Client: What surface does this antibody Fv cover on its target, a Fido domain-containing protein?

Target: MSLISSTFVIAVHDEILLQTGVGRTGCHIEKLESVLSRIDQQMYYSNVSDIFEIAAWFGIAISKGHAFVDGNKRTGLAVMLTYLEIQGVTIQEQTGLDDLMVDIVESQEEHELLAKIVAEFLYELSII

Starting Fv: VH: EVQLVQSGAEVKKPGESLKISCKGSGYTFTDYSAGWVRQMPGKGLEWMGIIFLRRDVIRYSPSFQGQVTISADKSISTAYLQWSSLKASDTAMYYCARSYQGRKIYDAYGYWGQGTLVTVSS VL: QSVLTQPPSVSGAPGQRVTISCTGSSSNSKWGDNVHWYQQLPGTAPKLLIYGNNKRPSGVPDRFSGSKSGTSASLAITGLQSEDEADYYCQSLEFITFIAVFGGGTKLTVL

In silico complex, binder last:
């Protein structure tokens, strides 16, 4: 019982590539499922129920996990925002969210701390 | 009424540790962020870092990363700034400040403590 | 980039208008409301004077105003009074990192 399924992530990824026409499709499915399973275990182990922190964990893991040939950062962003929309939270559309994803991928912070930083950023951007 | 009350002035020697405090009252402590600002004698304001109290997110100015530790005790509505080993160059006034509106990405500091003067000399 | 440049000093006669510039570089937030101004009277803590580029907190007189265009912001003080003699600081937040930066400060002298 995954918080976010591999089928959902792949659908988001393929839609991004279809809309932009940039990048090759292709997914290492076992790698993606391993990434998502580790997040589910982390959420359970750490008792994470904060929807912003959950969104951040998936965004970080998908963008850094290299499960796709192309579009890992954009997929991570889109999954993060779509998860929050499903939870009833809208993030204000911003230029510069691509820069957030670059910062995430380049960060050397531990993932638990990085998730809290990203969660606070998403919270501050959210529409009540 | 929102108030930030800081701990009293400190006179220390190089190499000593120090933890100064900032107690907030008149508001829900975790709804706002708290920042620390240094002002060396005769100089301008320098932002040191911030704590977002809802998720315990701490960010430091690059100039202060690794030099100080920001923390809080939510049970007593108190933020802290601490040094493990003071230097003479740490002699300054230190202000704590609370975010103005809360839940704003570019929030100002709307409320300030009275400052804590730290003097480090042999 | 995280440098905010202010003139080190400005002066004006009572009743006059003065402006204080605050010039940053790059990558301000697209939500736009990212420059704040603080007044520091001698021997006191800073006080919020202008927030969100141009908004005044309750209790700040309307002779204080702020504006921003691109990476440049300005604080204007009209009807200059002797009690306005203070140091003035601009501040912004770097997008993404939550890193704040103060300008170097401007000493206002009332002649």
């Amino acid at each position: 019982m995954s918080l976010i399924s591999s089928t959902f992530v792949i659908a988001v990824h393929d839609e991004i590539l279809l809309q932009t026409g940039v990048g090759r499709t292709g997914c290492h499915i076992e790698k993606l499922e391993s990434v998502l399973s580790r997040i589910d275990q982390q959420m359970y182990y750490s008792n994470v129920s904060d929807i912003f922190e959950i969104a951040a964990w998936f965004g970080i893991a998908i963008s850094k996990g290299h499960a796709f040939v192309d579009g890992n950062k954009r997929t991570g962003l889109a999954v993060m925002l779509t998860y929050l929309e499903i939870q009833g939270v809208t993030i204000q559309e911003q230029t510069g969210l691509d820069d957030l994803m670059v910062d995430i991928v380049e960060s050397q912070e531990e993932h638990e701390l990085l998730a809290k930083i990203v969660a606070e950023f998403l919270y501050e951007l959210s529409i009540i | 009424e929102v108030q930030l009350v800081q701990s009293g002035a400190e006179v220390k020697k190089p190499g000593e540790s120090l933890k100064i405090s900032c107690k907030g009252s008149g508001y829900t402590f975790t709804d706002y962020s708290a920042g620390w600002v240094r002002q060396m004698p005769g100089k301008g304001l320098e932002w040191m870092g911030i704590i977002f109290l809802r998720r315990d997110v701490i960010r430091y100015s690059p100039s202060f990363q690794g030099q100080v530790t920001i923390s809080a005790d939510k049970s007593i509505s108190t933020a802290y700034l601490q040094w493990s080993s003071l230097k003479a160059s740490d002699t300054a006034m230190y202000y704590c400040a609370r975010s103005y509106q809360g839940r704003k990405i570019y929030d100002a500091y709307g409320y300030w403590g009275q400052g804590t003067l730290v003097t480090v000399s042999s | 980039q995280s440098v905010l440049t202010q003139p080190p000093s400005v002066s004006g006669a009572p009743g006059q208008r003065v402006t204080i510039s605050c010039t940053g570089s790059s990558s301000n937030s697209k939500w736009g409301d990212n420059v704040h101004w603080y007044q520091q009277l001698p021997g006191t803590a800073p006080k919020l004077l202008i927030y969100g580029n141009n908004k005044r907190p309750s209790g700040v007189p309307d002779r204080f105003s702020g504006s921003k265009s691109g990476t440049s912001a300005s604080l204007a003080i009209t009807g200059l009074q002797s009690e306005d003699e203070a140091d003035y600081y601009c501040q912004s937040l770097e997008f993404i990192t939550f890193i704040a930066v103060f300008g170097g400060g401007t000493k206002l002298t009332v002649l």

Consultant: A mostly helical patch, where hydrophobic Leu100, Ile117 and Phe121 lie among acidic Asp103, Glu120 and Glu124. All structures and outcomes here are computed, and none is measured. Numbering is sequential along each chain. Antibody residues are marked heavy or light, and unmarked residues are the target's.

Client: Is the starting design, our first parent, improved by heavy Arg59→Trp + light Lys30→Leu?

Consultant: It appears not; predicted binding worsens. Heavy Arg59, in CDR-H2, rests against Ile117, while light Lys30, in CDR-L1, has no steady partner. The variant has no reliable pose, and neither substitution can be singled out.

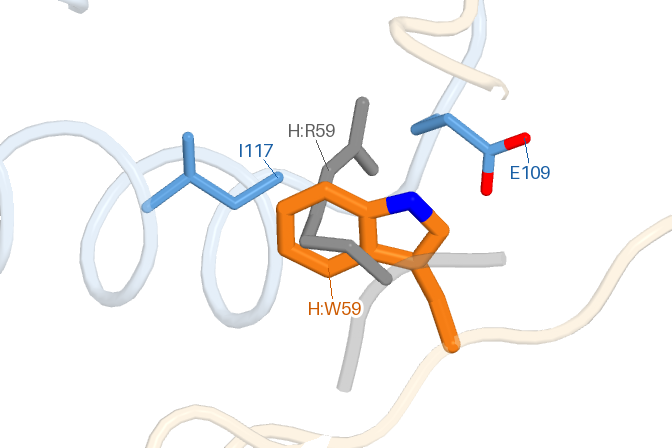
Heavy Arg59→Trp, old side chain gray and new orange, with target Glu109 and Ile117 in blue. Only one of the repeated predictions is pictured each time, with dashes for its possible hydrogen bonds; the text goes by what most predictions agree on, which may be fewer bonds.

Client: How does binding shift, if at all, with heavy Arg103→Met?

Consultant: It shifts downward in the prediction. This CDR-H3 arginine lies against Tyr123 and Ile128 and hydrogen-bonds to Ser126. Methionine lacks its hydrogen-bond donors, a plausible cause, though the variant's placement is uncertain.

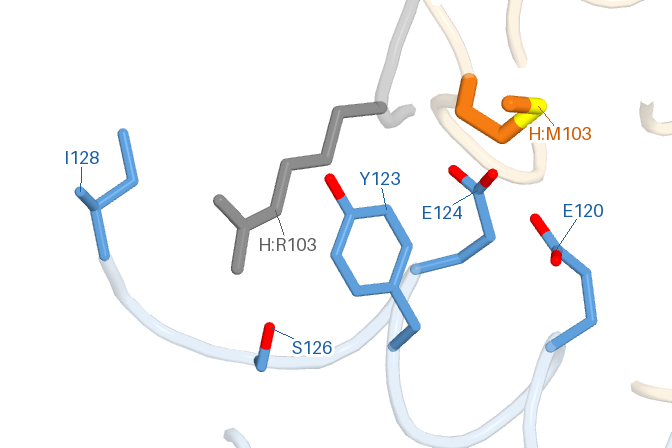
Heavy Arg103→Met, overlaid on the parent's pose, near Tyr123, Ser126 and Ile128.

Client: Identify the impact of light Phe98→Leu.

Consultant: Predicted binding strength increases greatly, and this becomes the parent. In CDR-L3, the phenylalanine touches Glu120 and Phe121; leucine touches Ile117 and Phe121, both hydrophobic. Heavy Arg54 gains a salt bridge to Glu120, and heavy Lys104 trades its backbone hydrogen bond to Glu124 for a salt bridge. Some CDR-H2 packing is lost, but the smaller side chain may let the whole interface settle better.

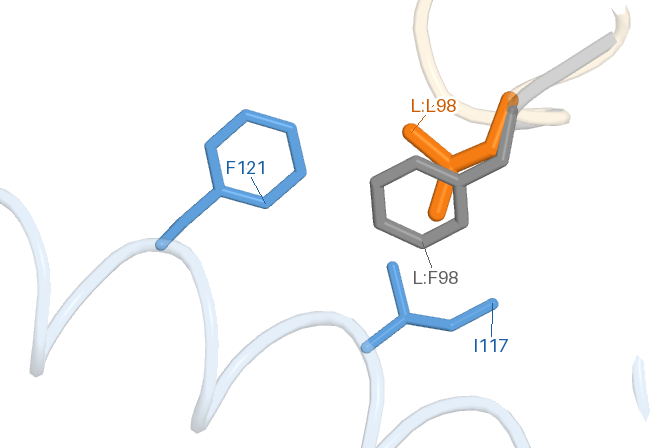
Light Phe98→Leu near Ile117 and Phe121, with the earlier binder overlaid on the new pose.

Client: Does heavy Ile105→Leu make a better binder?

Consultant: No, a worse one, as modelled. This CDR-H3 position keeps its Phe121 contact and backbone hydrogen bond to Glu124, but stops touching Glu120. Heavy Arg103 also loses its hydrogen bonds to Tyr123 and Ser126. Branching close to the backbone, as in isoleucine, may help seat the loop.

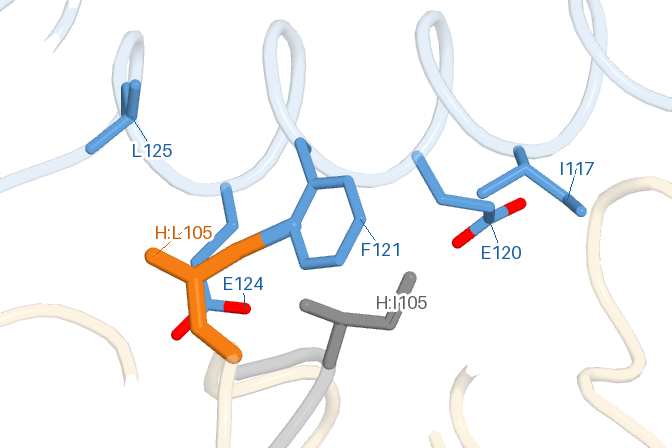
Heavy Ile105→Leu near Glu120, Phe121 and Glu124.

Client: Does the Fv bind better with heavy Arg103→Gly + light Lys30→Arg?

Consultant: No, it is predicted to bind worse. Glycine gives up Tyr123 and Ser126 and only grazes Glu124, while heavy Arg54 and heavy Lys104 lose their salt bridges. Light position 30 goes from brushing Gln94 through Gly96 to a salt bridge with Asp103, apparently too little compensation.

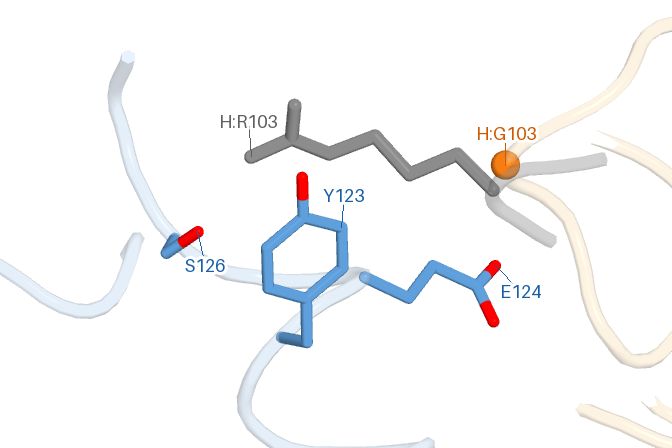
Heavy Arg103→Gly near Tyr123, Glu124 and Ser126.

Client: Does heavy Arg55→Gln + light Phe95→Asn weaken or strengthen the association?

Consultant: It greatly weakens the predicted association, leaving no dependable pose. Heavy Arg55, in CDR-H2, forms salt bridges with Asp50 and Glu120. Light Phe95, in CDR-L3, covers Leu100, Asp103 and Phe121. Losing either the charge or the ring could be responsible.

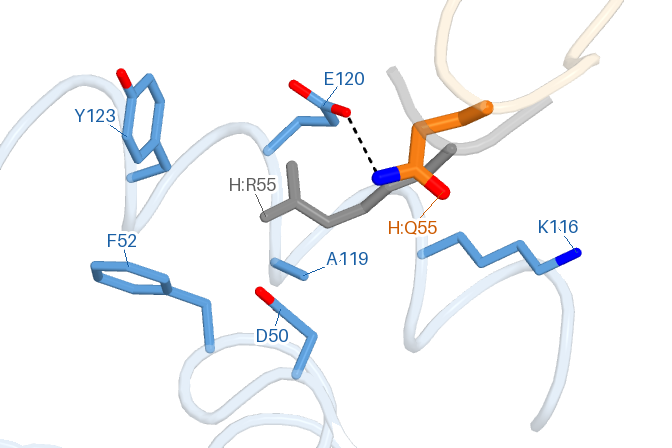
Heavy Arg55→Gln near Asp50, Ala119 and Glu120.

Client: Is the parent improved by heavy Arg55→Lys?

Consultant: It appears not; computed binding worsens sharply, and the new contacts are unclear. Lysine keeps the charge, so spanning Asp50 and Glu120 probably takes arginine's broad, forked tip.

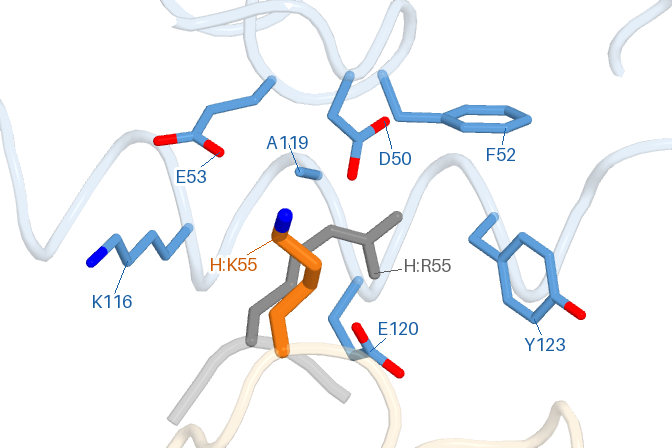
Heavy Arg55→Lys near Asp50, Glu53 and Glu120.

Client: How does binding shift with heavy Arg103→Ser + light Ser29→Asp?

Consultant: Downward, by prediction. The short serine only skims Glu124 instead of bonding to Tyr123 and Ser126, and heavy Lys104 loses its salt bridge. Light position 29, in CDR-L1, has no stable contact before or after. That suggests the heavy substitution matters more, but this round doesn't isolate it.

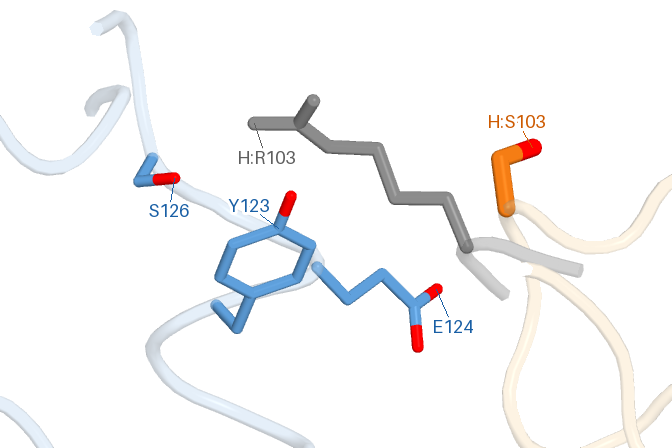
Heavy Arg103→Ser near Tyr123, Glu124 and Ser126.

Client: What is the impact of heavy Ile105→Asn?

Consultant: Expected binding strength decreases greatly, and no trustworthy pose emerges. Isoleucine sits against Glu120 and Phe121, where a polar amide would probably shed water without finding good partners.

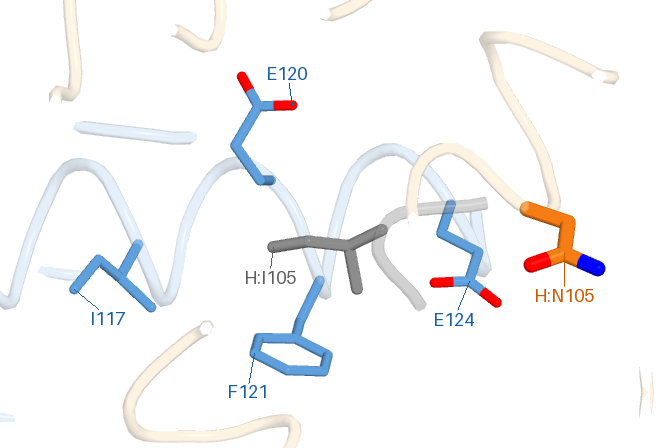
Heavy Ile105→Asn, overlaid on the parent's pose, near Glu120 and Phe121.

Client: Does heavy Lys104→Tyr make a better binder?

Consultant: No, a worse one is predicted. This CDR-H3 lysine pairs with the charge of Glu124; tyrosine offers that residue only a backbone hydrogen bond. Neighbouring heavy Arg103 also loses hold of Tyr123 and the Ser126 backbone, so these loop positions seem to support each other.

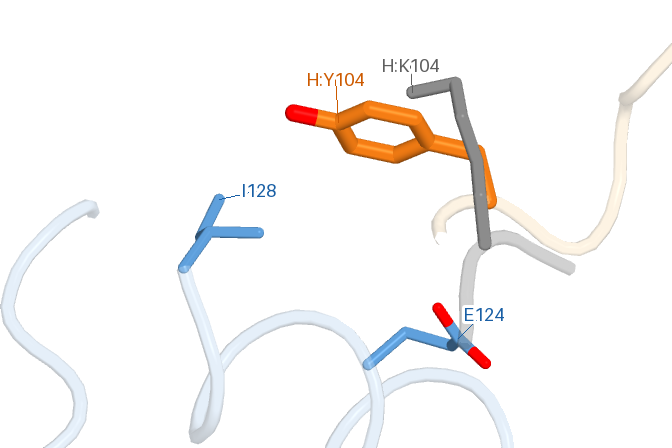
Heavy Lys104→Tyr near Glu124 and Ile128.

Client: Does the Fv bind better with heavy Val57→Ile?

Consultant: Yes, modelled binding is better, and it joins light Leu98 in the parent. Valine, in CDR-H2, reaches only Lys116, whereas isoleucine also meets Ile117 and Glu120. Its extra carbon probably fills space along the helix.

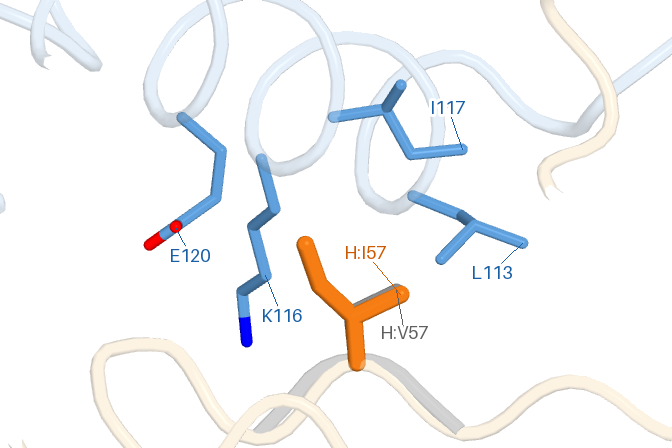
Heavy Val57→Ile near Lys116, Ile117 and Glu120.

Client: Does light Phe95→Met + light Leu98→Ile weaken or strengthen the association?

Consultant: It weakens it, in the prediction. Methionine retains Leu100 but misses Asp103 and Phe121, while light position 98 touches Ile117 either way. Light Trp31 gains a hydrogen bond to the Thr95 backbone, and heavy Lys104 loses packing against Glu124. Thinner packing may explain the result, though the substitutions' effects can't be separated.

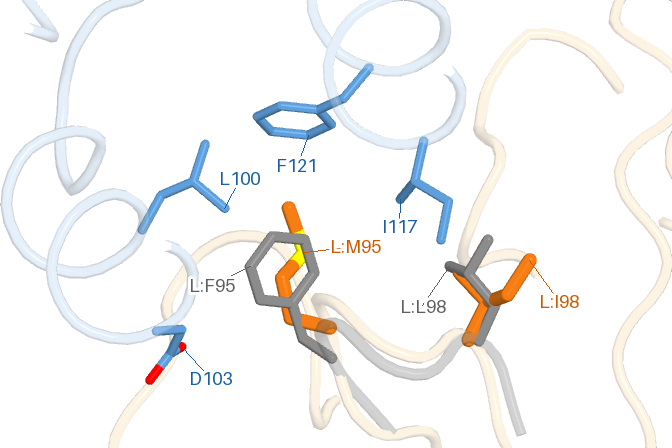
Light Phe95→Met + light Leu98→Ile near Leu100, Asp103, Ile117 and Phe121.

Client: Is the parent improved by heavy Ile105→Val?

Consultant: It appears not; predicted binding is about the same, so the parent stays. Valine preserves the packing against Glu120 and Phe121 and the backbone bond to Glu124. Unlike leucine and asparagine, it shares isoleucine's branching near the backbone, which may be what counts.

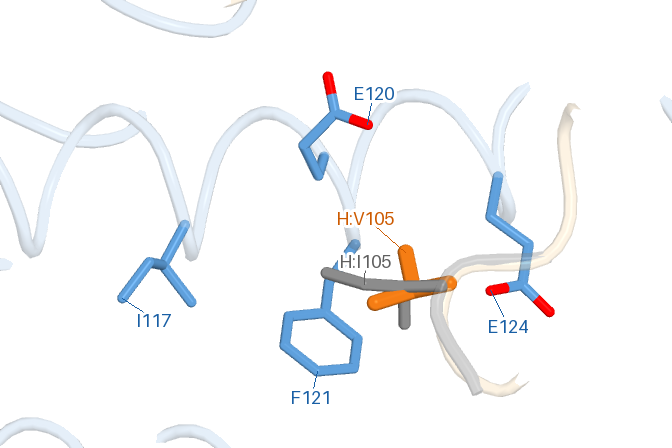
Heavy Ile105→Val near Glu120, Phe121 and Glu124.

Client: How does binding shift with light Ser29→Ile?

Consultant: It shifts far downward, as computed. Serine just brushes Asp103, and isoleucine has no lasting contact. Asp103 gains bonds to light Lys30 and light Trp31 but loses light Phe95, and light Trp31 loses its bond to the Gly96 backbone. The loop may rearrange, but these contacts don't explain so large a drop.

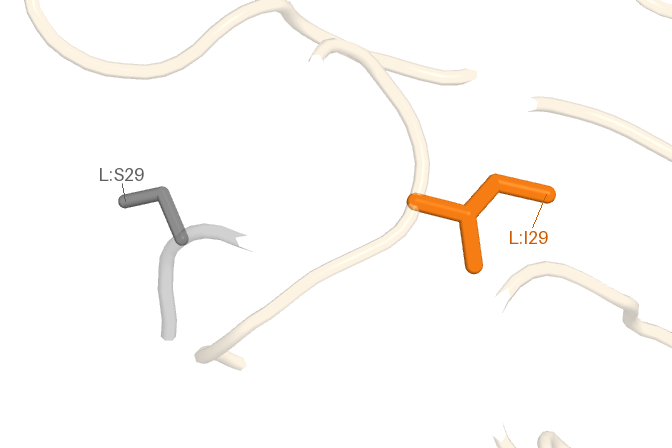
Light Ser29→Ile, with the earlier binder overlaid on the new pose and no target residue close enough to draw.

Client: Identify the impact of heavy Arg55→Gln alone.

Consultant: Predicted binding strength decreases greatly, with no clear pose, even though light Phe95 is intact. Neutral glutamine cannot form the salt bridges to Asp50 and Glu120. Together with the lysine result, this suggests that both charge and shape matter.

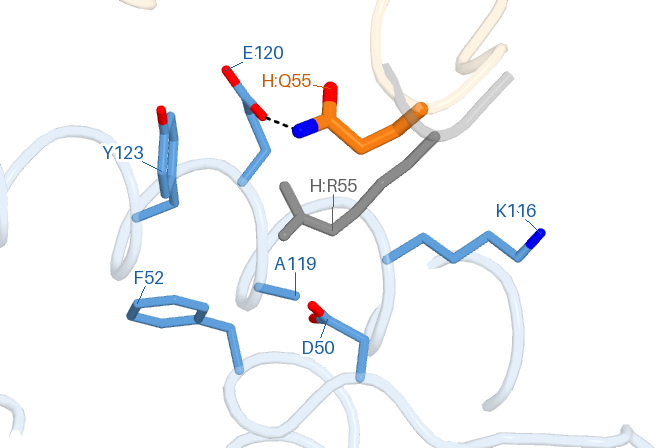
Heavy Arg55→Gln near Asp50, Ala119 and Glu120.

Client: Does heavy Ile105→Val + light Phe95→Arg make a better binder?

Consultant: Yes, it is predicted to, and both are kept. Valine holds isoleucine's contacts. Arginine gives up the ring's contacts with Leu100 and Phe121 but adds a salt bridge to Asp103, while light Trp31 lets go of Gly96. Since valine alone changes little on this parent, the gain probably comes from arginine matching that acidic residue.

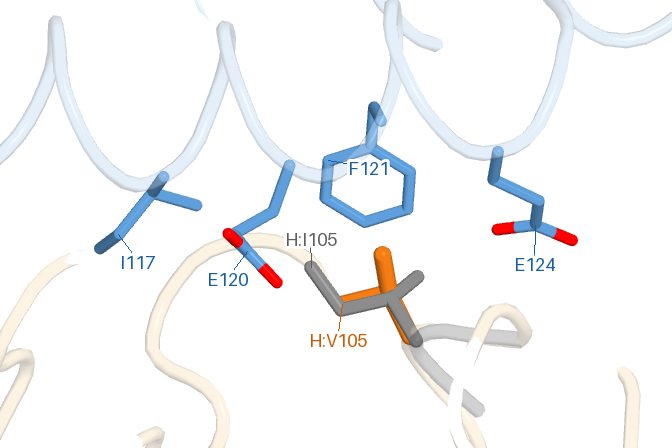
Heavy Ile105→Val near Ile117, Glu120, Phe121 and Glu124.

Client: Which design is best overall?

Consultant: The one carrying heavy Val57→Ile + heavy Ile105→Val + light Phe95→Arg + light Leu98 in place of phenylalanine. It is predicted to bind far better than the start, with a confidently modelled interface.

Its sequence: VH: EVQLVQSGAEVKKPGESLKISCKGSGYTFTDYSAGWVRQMPGKGLEWMGIIFLRRDIIRYSPSFQGQVTISADKSISTAYLQWSSLKASDTAMYYCARSYQGRKVYDAYGYWGQGTLVTVSS VL: QSVLTQPPSVSGAPGQRVTISCTGSSSNSKWGDNVHWYQQLPGTAPKLLIYGNNKRPSGVPDRFSGSKSGTSASLAITGLQSEDEADYYCQSLERITLIAVFGGGTKLTVL

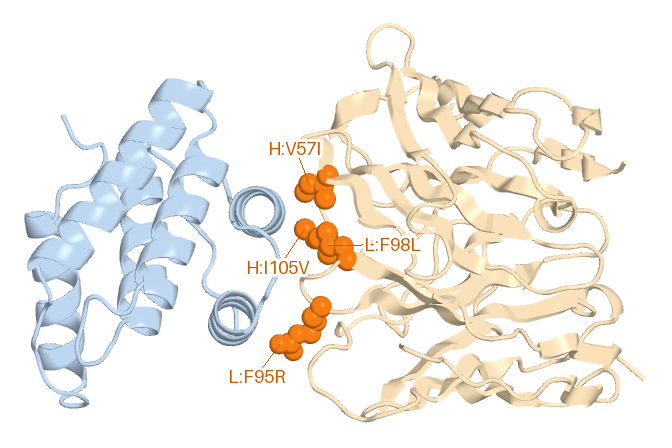
The final complex, target pale blue and binder pale orange, with side chains that differ from the start as orange spheres.

Client: So what does this target want from a binder?

Consultant: The predictions favor well-fitted aliphatic side chains on the helix bearing Ile117 and Phe121: leucine at light 98, isoleucine at heavy 57, and isoleucine or valine at heavy 105. Around them, they favor positive charges facing the acids: heavy Arg55 for Asp50 and Glu120, heavy Arg54 for Glu120, heavy Lys104 for Glu124, and light Arg95 for Asp103. Heavy Arg103 adds hydrogen bonds at Tyr123 and Ser126.

They argue against replacing heavy Arg55, even with lysine, or removing the charged side chains at heavy 103 and heavy 104. They also disfavor leucine or asparagine at heavy 105, and isoleucine at light 29, although that position hardly meets the target.